Mutations in a minibinder against a Thermosporothrix AbiEii toxin

The target was the nucleotidyltransferase AbiEii toxin of a type IV toxin-antitoxin system from Thermosporothrix, possibly a single domain of it.

Target sequence: MARKQKLQASQVELLLDDLAGELLQRGCTSPMKILVIGGAYMLLRMGNRASTGDVDIFPLNFAATFQPDERTRLFQKAIKAVARRHSLQQEWLNDAAFGVVGELLPPALQLELWKVFREILEVYLPPADFMLAMKLFSYRDQDYADVEALTMALQIETREQAQRLLDRYIDRPTQEEYRTPETLDFLFED

Starting 64-residue minibinder: MTRKQRLKKEYREVLRELQDAIAFFKMFRRSGDATGDDIEEYLAVKDALKQRADAILEELKEEQ

Modelled complex:
Amino acid sequence: MARKQKLQASQVELLLDDLAGELLQRGCTSPMKILVIGGAYMLLRMGNRASTGDVDIFPLNFAATFQPDERTRLFQKAIKAVARRHSLQQEWLNDAAFGVVGELLPPALQLELWKVFREILEVYLPPADFMLAMKLFSYRDQDYADVEALTMALQIETREQAQRLLDRYIDRPTQEEYRTPETLDFLFED
Amino acid sequence: MTRKQRLKKEYREVLRELQDAIAFFKMFRRSGDATGDDIEEYLAVKDALKQRADAILEELKEEQ
Repeated sequence: MARKQKLQASQVELLLDDLAGELLQRGCTSPMKILVIGGAYMLLRMGNRASTGDVDIFPLNFAATFQPDERTRLFQKAIKAVARRHSLQQEWLNDAAFGVVGELLPPALQLELWKVFREILEVYLPPADFMLAMKLFSYRDQDYADVEALTMALQIETREQAQRLLDRYIDRPTQEEYRTPETLDFLFED
Repeated sequence: MTRKQRLKKEYREVLRELQDAIAFFKMFRRSGDATGDDIEEYLAVKDALKQRADAILEELKEEQ
């Protein structure tokens, strides 16, 4: 049964702490590292949102859900246990965006360690310019209020500045396949 | 909402469908279960979405 859910920043922290507890109970002994993106990033770092519907992540040191390893399966069981305890949708935390944008994460990207829960769950945040590139590229998670908040914070005012940002993270053939240049023109059209 | 604004919104919605289709097929191909018929269906869906996107762009040119 699908439930509409709205998670506030304090609830996200509570749920991540519970998730860390579930990982420990299930025998996790080395840190699992995740990168928070999307609406949850906007909620936690930018503060322009009052809530998020789910917590979008990229796994940093274990396999994504579409090609799972043992750590991924343990992680998924922990996510579902937290969901049952709090009456949330089963994938309140998920890596569904990985199929579209997961290849964009460069190995050398400087990530901010945001919080560590119970010495076992390390939660990272990306730099704002990477998030803007993702928001401009992905139509699944494109929210113009989020784009506006990020462009204001990054002082990106022109199409050319936005194009240079996209080029940093996404090659031109990939941008063309997803029609990114045309939608970028719409955003900055006079 | 103006016609131009509506057309831009429709364009982005079609591109969302296109993006979802491409991502789904990449995952499906990686699973190893995609048949030749699956590939043909994907190509047809992708071409239809591209044609719809192109038609919207032509309408947008007419708004100039």

The site on the target combined helices and loops. It included Phe66, Val100 and Glu103, a loop carrying Tyr139 and Arg140, and a stretch bearing Glu177, Tyr178, Arg179, Phe186 and Glu189. The starting binder met it mainly through its first helix, with some help from the second. All structures and outcomes here were computed, and none was confirmed by experiment. Each candidate was made from, and compared with, the working design, meaning the best one so far.

Swapping leucine 60 to histidine left the binder with weaker predicted binding. In the second helix, Leu60 had rested against the target's Phe186. Histidine kept that contact and added a hydrogen bond to the target's Glu189, while several first-helix contacts shifted. A polar ring probably suited the aromatic surface less well than leucine, and the new bond did not compensate.

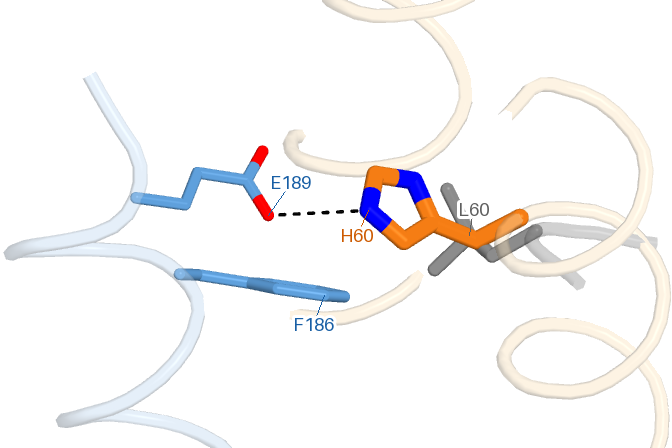
Leucine 60 to histidine is shown beside target Phe186 and Glu189, with the old side chain gray, the new one orange and target residues blue. Each close-up shows one of several predicted models, with close polar atoms joined by dashes; the text goes by what most predictions agree on, which may be fewer bonds.

For the lysine 8 to arginine candidate, modelled binding was level with the working design. Lys8, in the first helix, lay against the target's Phe186 and formed a salt bridge with its Glu189. Arginine kept the packing but lost the bridge, and binder Leu57 gained contact with target Glu182. The bridge appeared dispensable, though lysine stayed.

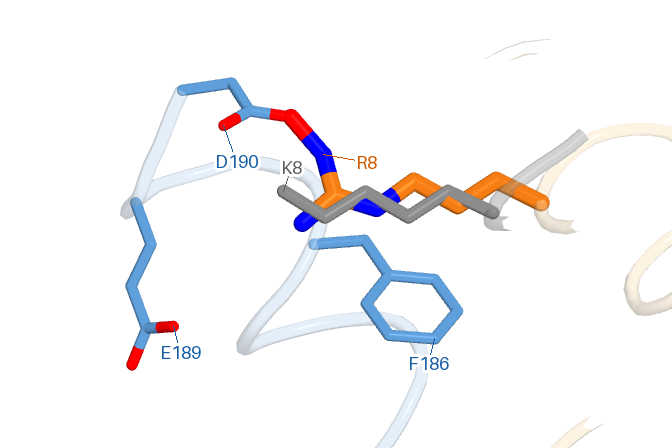
Lysine 8 to arginine is shown with target Phe186, Glu189 and Asp190.

With lysine 4 changed to serine, predicted affinity stayed where it was. Lys4, near the start of the first helix, also paired with the target's Glu189, whereas serine made no lasting contact. Exposed salt bridges often contribute little because water competes for both charges, which may have applied here.

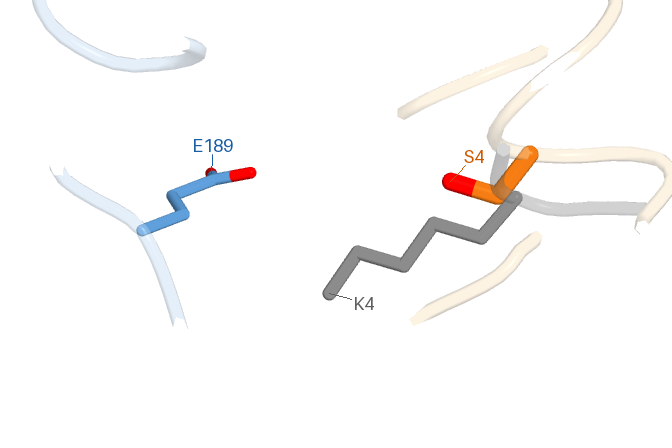
Lysine 4 to serine is shown with target Glu189.

Changing leucine 60 to lysine produced a far weaker binder in the prediction. The complex could no longer be modelled reliably, so there were no new contacts to read. Together with the histidine result, this suggested that the target's Phe186 favored a nonpolar neighbor here, and Leu60 was retained.

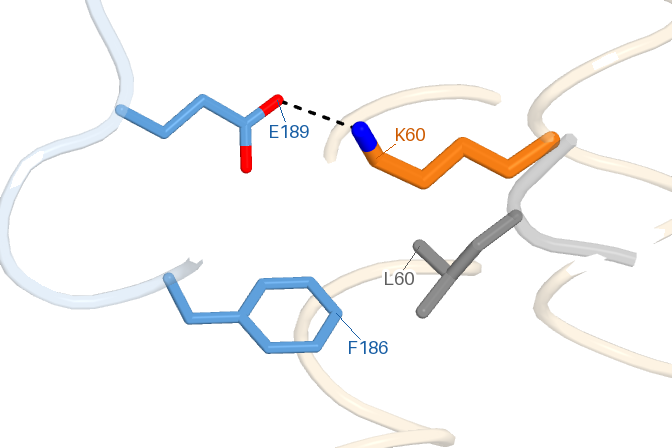
Leucine 60 to lysine is shown with target Phe186 and Glu189.

The lysine 50 to threonine candidate matched the working design in computed binding. Both side chains only grazed the target's Arg179 from the second helix. Elsewhere, binder Tyr11 gained a hydrogen bond to that arginine, and binder Lys26 and Met27 reached target Glu177 and Gly99, respectively. These additions brought no net benefit, and the mutation was not kept.

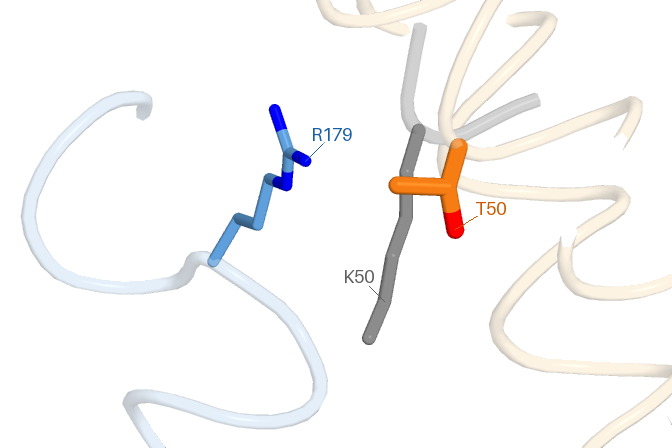
Lysine 50 to threonine is shown with target Arg179.

On mutating leucine 15 to isoleucine, expected affinity held steady. Leu15, in the first helix, touched the target's Tyr139 and Arg179. Isoleucine kept only the arginine contact, while binder Arg12 took up packing against the tyrosine. A hydrophobic residue of the same size seemed an adequate substitute, but offered no advantage.

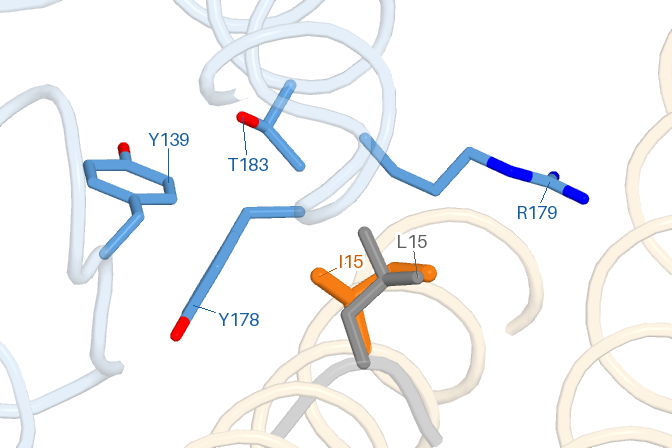
Leucine 15 to isoleucine is shown with target Tyr139, Tyr178, Arg179 and Thr183.

Swapping arginine 12 to valine left predicted binding much weaker. From the first helix, Arg12 had both packed against and hydrogen-bonded to the target's Tyr144. With valine, no dependable bound arrangement emerged. Its short, branched side chain may have lacked the reach this position needed, and valine is also less favorable in helices.

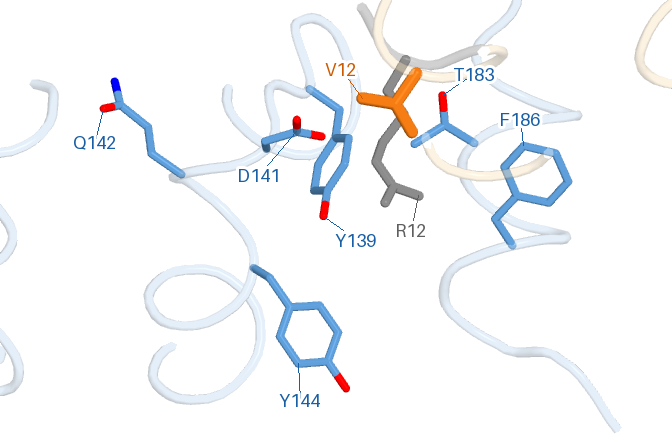
Arginine 12 to valine is shown with target residues including Tyr139, Asp141, Tyr144 and Phe186.

For alanine 23 to lysine, the result was a large loss in modelled binding. Ala23, farther along the first helix, sat against the target's Val100. The lysine variant could not be placed on the target with any certainty. A long, positively charged side chain was plausibly hard to accommodate so close to that valine.

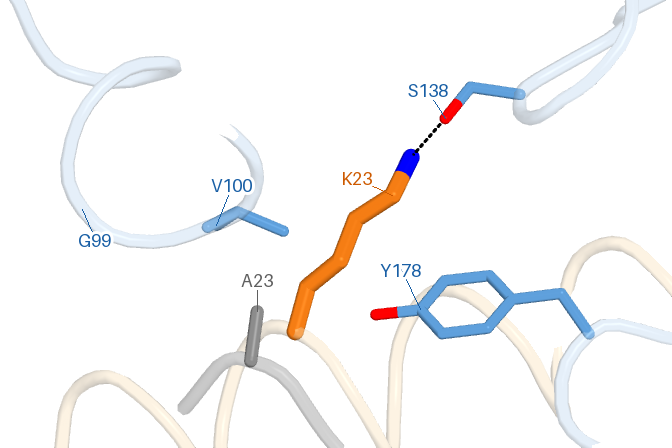
Alanine 23 to lysine is shown with target Gly99, Val100, Ser138 and Tyr178.

With arginine 12 changed to phenylalanine, predicted affinity rose. The contacts with target Tyr144 disappeared, and the ring settled against target Tyr139, Asp141 and Phe186. Binder Leu15 and Arg16 gave up their contacts with that Tyr139, while binder Gln19 gained a hydrogen bond to the backbone of target Tyr178. A broad, flat side chain probably fitted well between the two aromatic residues. This candidate became the working design.

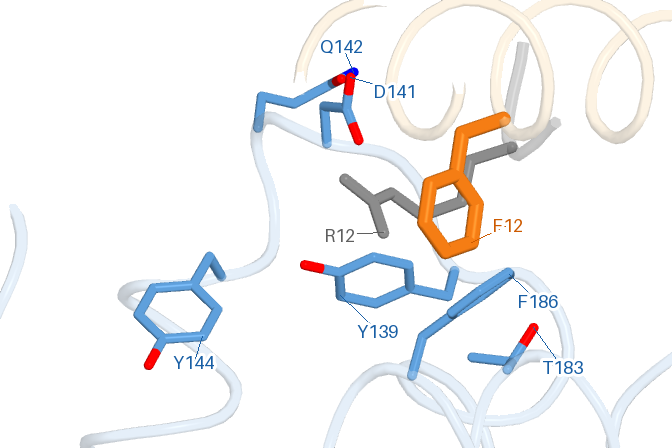
Arginine 12 to phenylalanine is shown with target residues including Tyr139, Asp141, Tyr144 and Phe186.

Changing arginine 30 to methionine gave an equally good binder by prediction. At the far end of the first helix, Arg30 lay against the target's Phe66 and formed a salt bridge with its Glu103. Methionine preserved only the packing, suggesting that this charge pair added little. Arginine remained in place.

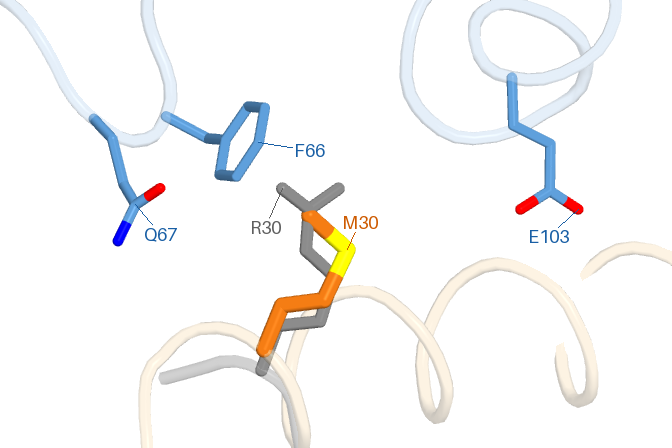
Arginine 30 to methionine is shown with target Phe66, Gln67 and Glu103.

The leucine 15 to glutamate candidate fell far behind the working design in computed binding. Glutamate maintained leucine's contact with the target's Arg179 and added a salt bridge to it, and binder Tyr11 and Leu18 also engaged that arginine. The contacts alone did not explain the loss. Since isoleucine had been tolerated, one possibility was that stripping water from a carboxylate cost more than the bridge returned.

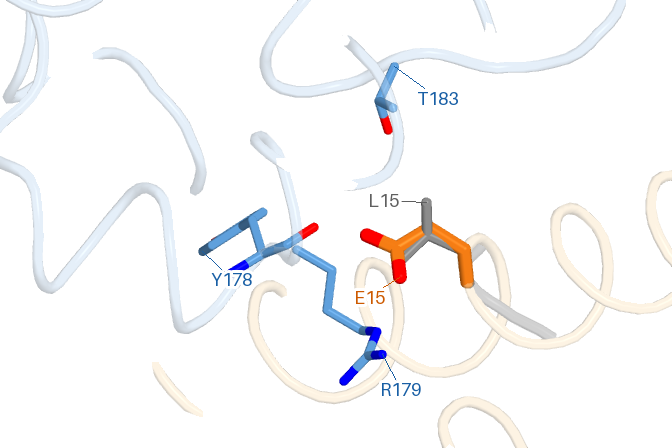
Leucine 15 to glutamate is shown with target Tyr178, Arg179 and Thr183.

On mutating alanine 23 to asparagine, expected affinity increased. Asparagine kept the contact with target Val100 and also reached target Tyr178, packing against it and forming a hydrogen bond. Binder Lys26 gained a hydrogen bond to the backbone of the same valine, although binder Arg30 left target Phe66. The position apparently had room for a compact, neutral polar group where lysine had failed. Asn23 joined Phe12 in the working design.

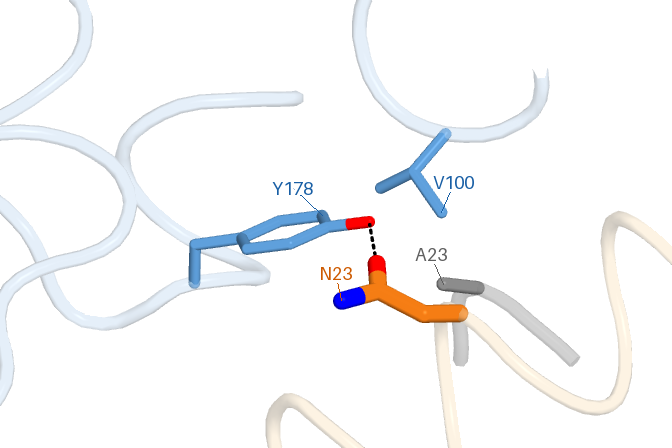
Alanine 23 to asparagine is shown with target Val100 and Tyr178.

Swapping leucine 18 to glutamine made predicted binding far weaker. Leu18, in the first helix, had only brushed the target's Glu177 and Arg179, and glutamine formed a hydrogen bond to the latter. However, binder Gln19 lost its bonds to the backbone of target Phe137 and Tyr178, and binder Asn23 stopped packing against that tyrosine. The new bond may have come at the price of unsettling more valuable neighbors.

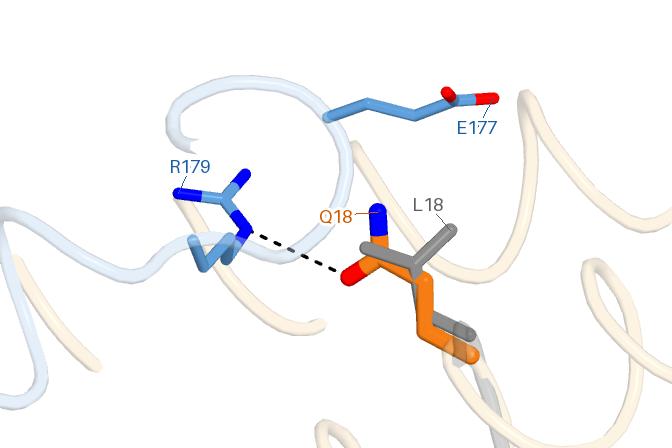
Leucine 18 to glutamine is shown with target Glu177 and Arg179.

For lysine 26 to isoleucine, modelled binding was on a par with the working design. Lys26, in the first helix, bonded to the backbone of target Val100 and paired with target Glu103. Isoleucine simply packed against the valine. Binder Lys50 gained a salt bridge to target Glu177, while binder Asn23 lost its packing with target Tyr178. The exchanges seemed to cancel, and Lys26 stayed.

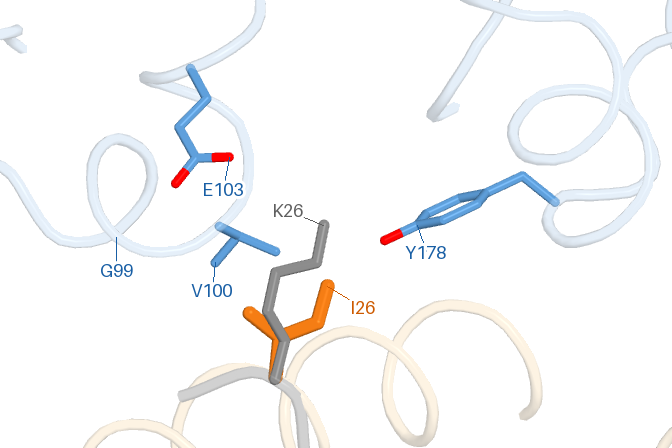
Lysine 26 to isoleucine is shown with target Gly99, Val100, Glu103 and Tyr178.

With phenylalanine 12 changed to leucine, predicted affinity fell sharply. Leucine still touched the target's Tyr139 and Phe186 but no longer its Asp141. As with valine, hydrophobicity alone was insufficient. The position seemed to reward reach and a flat group, features that phenylalanine and the original arginine shared.

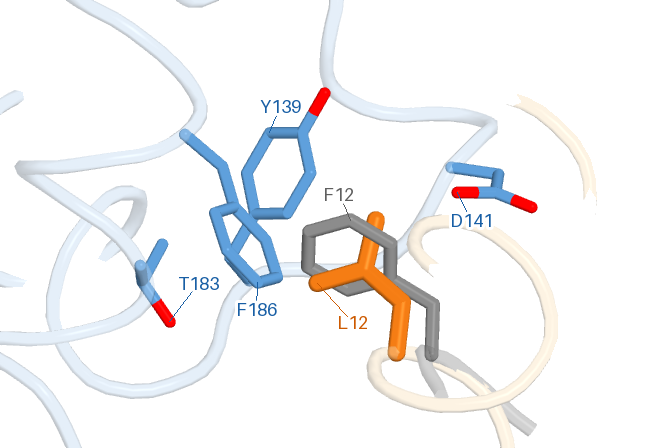
Phenylalanine 12 to leucine is shown with target Tyr139, Asp141, Thr183 and Phe186.

Changing lysine 50 to asparagine yielded a stronger predicted binder. Where lysine had scarcely met the target's Arg179, asparagine hydrogen-bonded to it. Binder Tyr11 also bonded to that arginine, and binder Leu18 and Ala53 closed against it. Threonine had produced the Tyr11 bond without benefit, so the direct bond and the added packing were the likelier causes. Asn50 was carried forward.

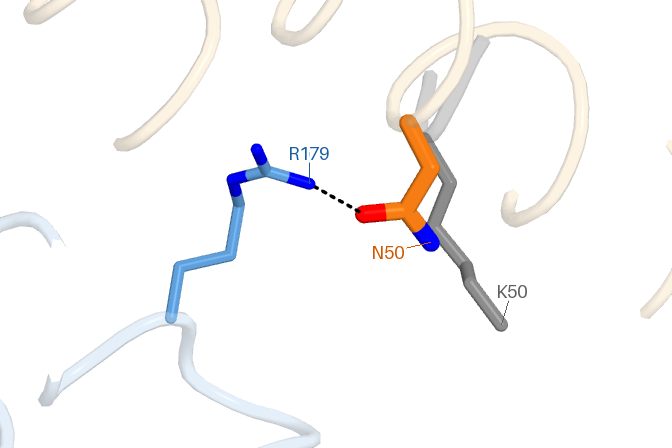
Lysine 50 to asparagine is shown with target Arg179.

The glutamine 19 to tyrosine candidate showed a loss in computed binding. Midway along the first helix, Gln19 lay against the target's Tyr178 and hydrogen-bonded to its backbone. Tyrosine made both interactions and added packing with target Ser138 and Tyr139, so the contacts offered no clear explanation. The rigid, bulkier ring may have fitted less comfortably, and glutamine was retained.

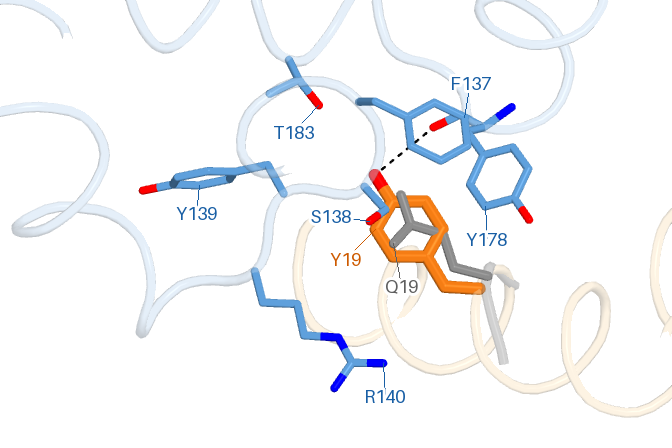
Glutamine 19 to tyrosine is shown with target residues including Phe137, Ser138, Tyr139 and Tyr178.

When arginine 30 to methionine was tried again, now alongside Asn23 and Asn50, expected affinity was about unchanged. Here Arg30 bonded to the backbone of target Gly99 and paired with target Glu103, whereas methionine only skimmed target Phe66, Gln67 and Phe98. These polar contacts again appeared to matter little, and the mutation was not adopted.

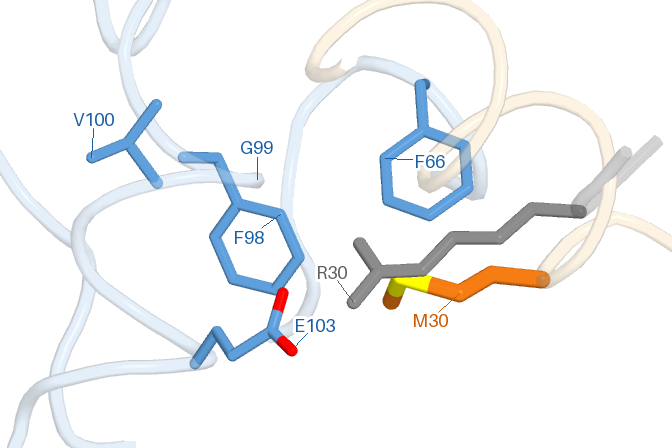
Arginine 30 to methionine is shown with target Phe66, Phe98, Gly99, Val100 and Glu103.

The best design overall carried arginine 12 to phenylalanine, alanine 23 to asparagine and lysine 50 to asparagine. It was predicted to bind far better than the starting design, and its interface was modelled with confidence.

Final sequence: MTRKQRLKKEYFEVLRELQDAINFFKMFRRSGDATGDDIEEYLAVKDALNQRADAILEELKEEQ

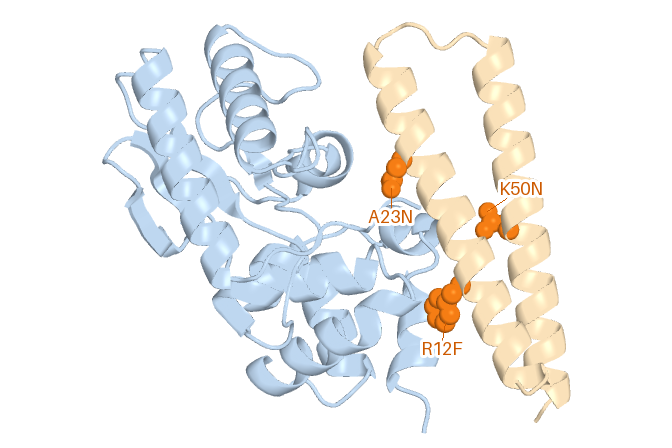
The whole final complex is shown with the target pale blue, the binder pale orange and the side chains that differ from the start as orange spheres.

The predictions favored an aromatic ring at binder position 12, against the target's Tyr139 and Phe186, and a nonpolar residue at binder position 60 beside the same Phe186. Around the target's Arg179, they favored aliphatic side chains at binder positions 15 and 18 and a hydrogen-bonding asparagine at 50. Binder Tyr11 and Asp54 also engaged that arginine, but were never varied. Near the target's Tyr178, neutral amides did best, with glutamine at binder position 19 and asparagine at 23.

The salt bridges from binder positions 4, 8, 26 and 30 could each be given up individually with little predicted effect. The changes to avoid in the binder were polar or charged replacements for the leucines at 15, 18 and 60, valine or leucine at 12, tyrosine at 19 and lysine at 23. A new hydrogen bond or salt bridge never made up for losing one of those leucines in the predictions, and polar additions paid off where a compact asparagine reached a partner while the leucines stayed in place.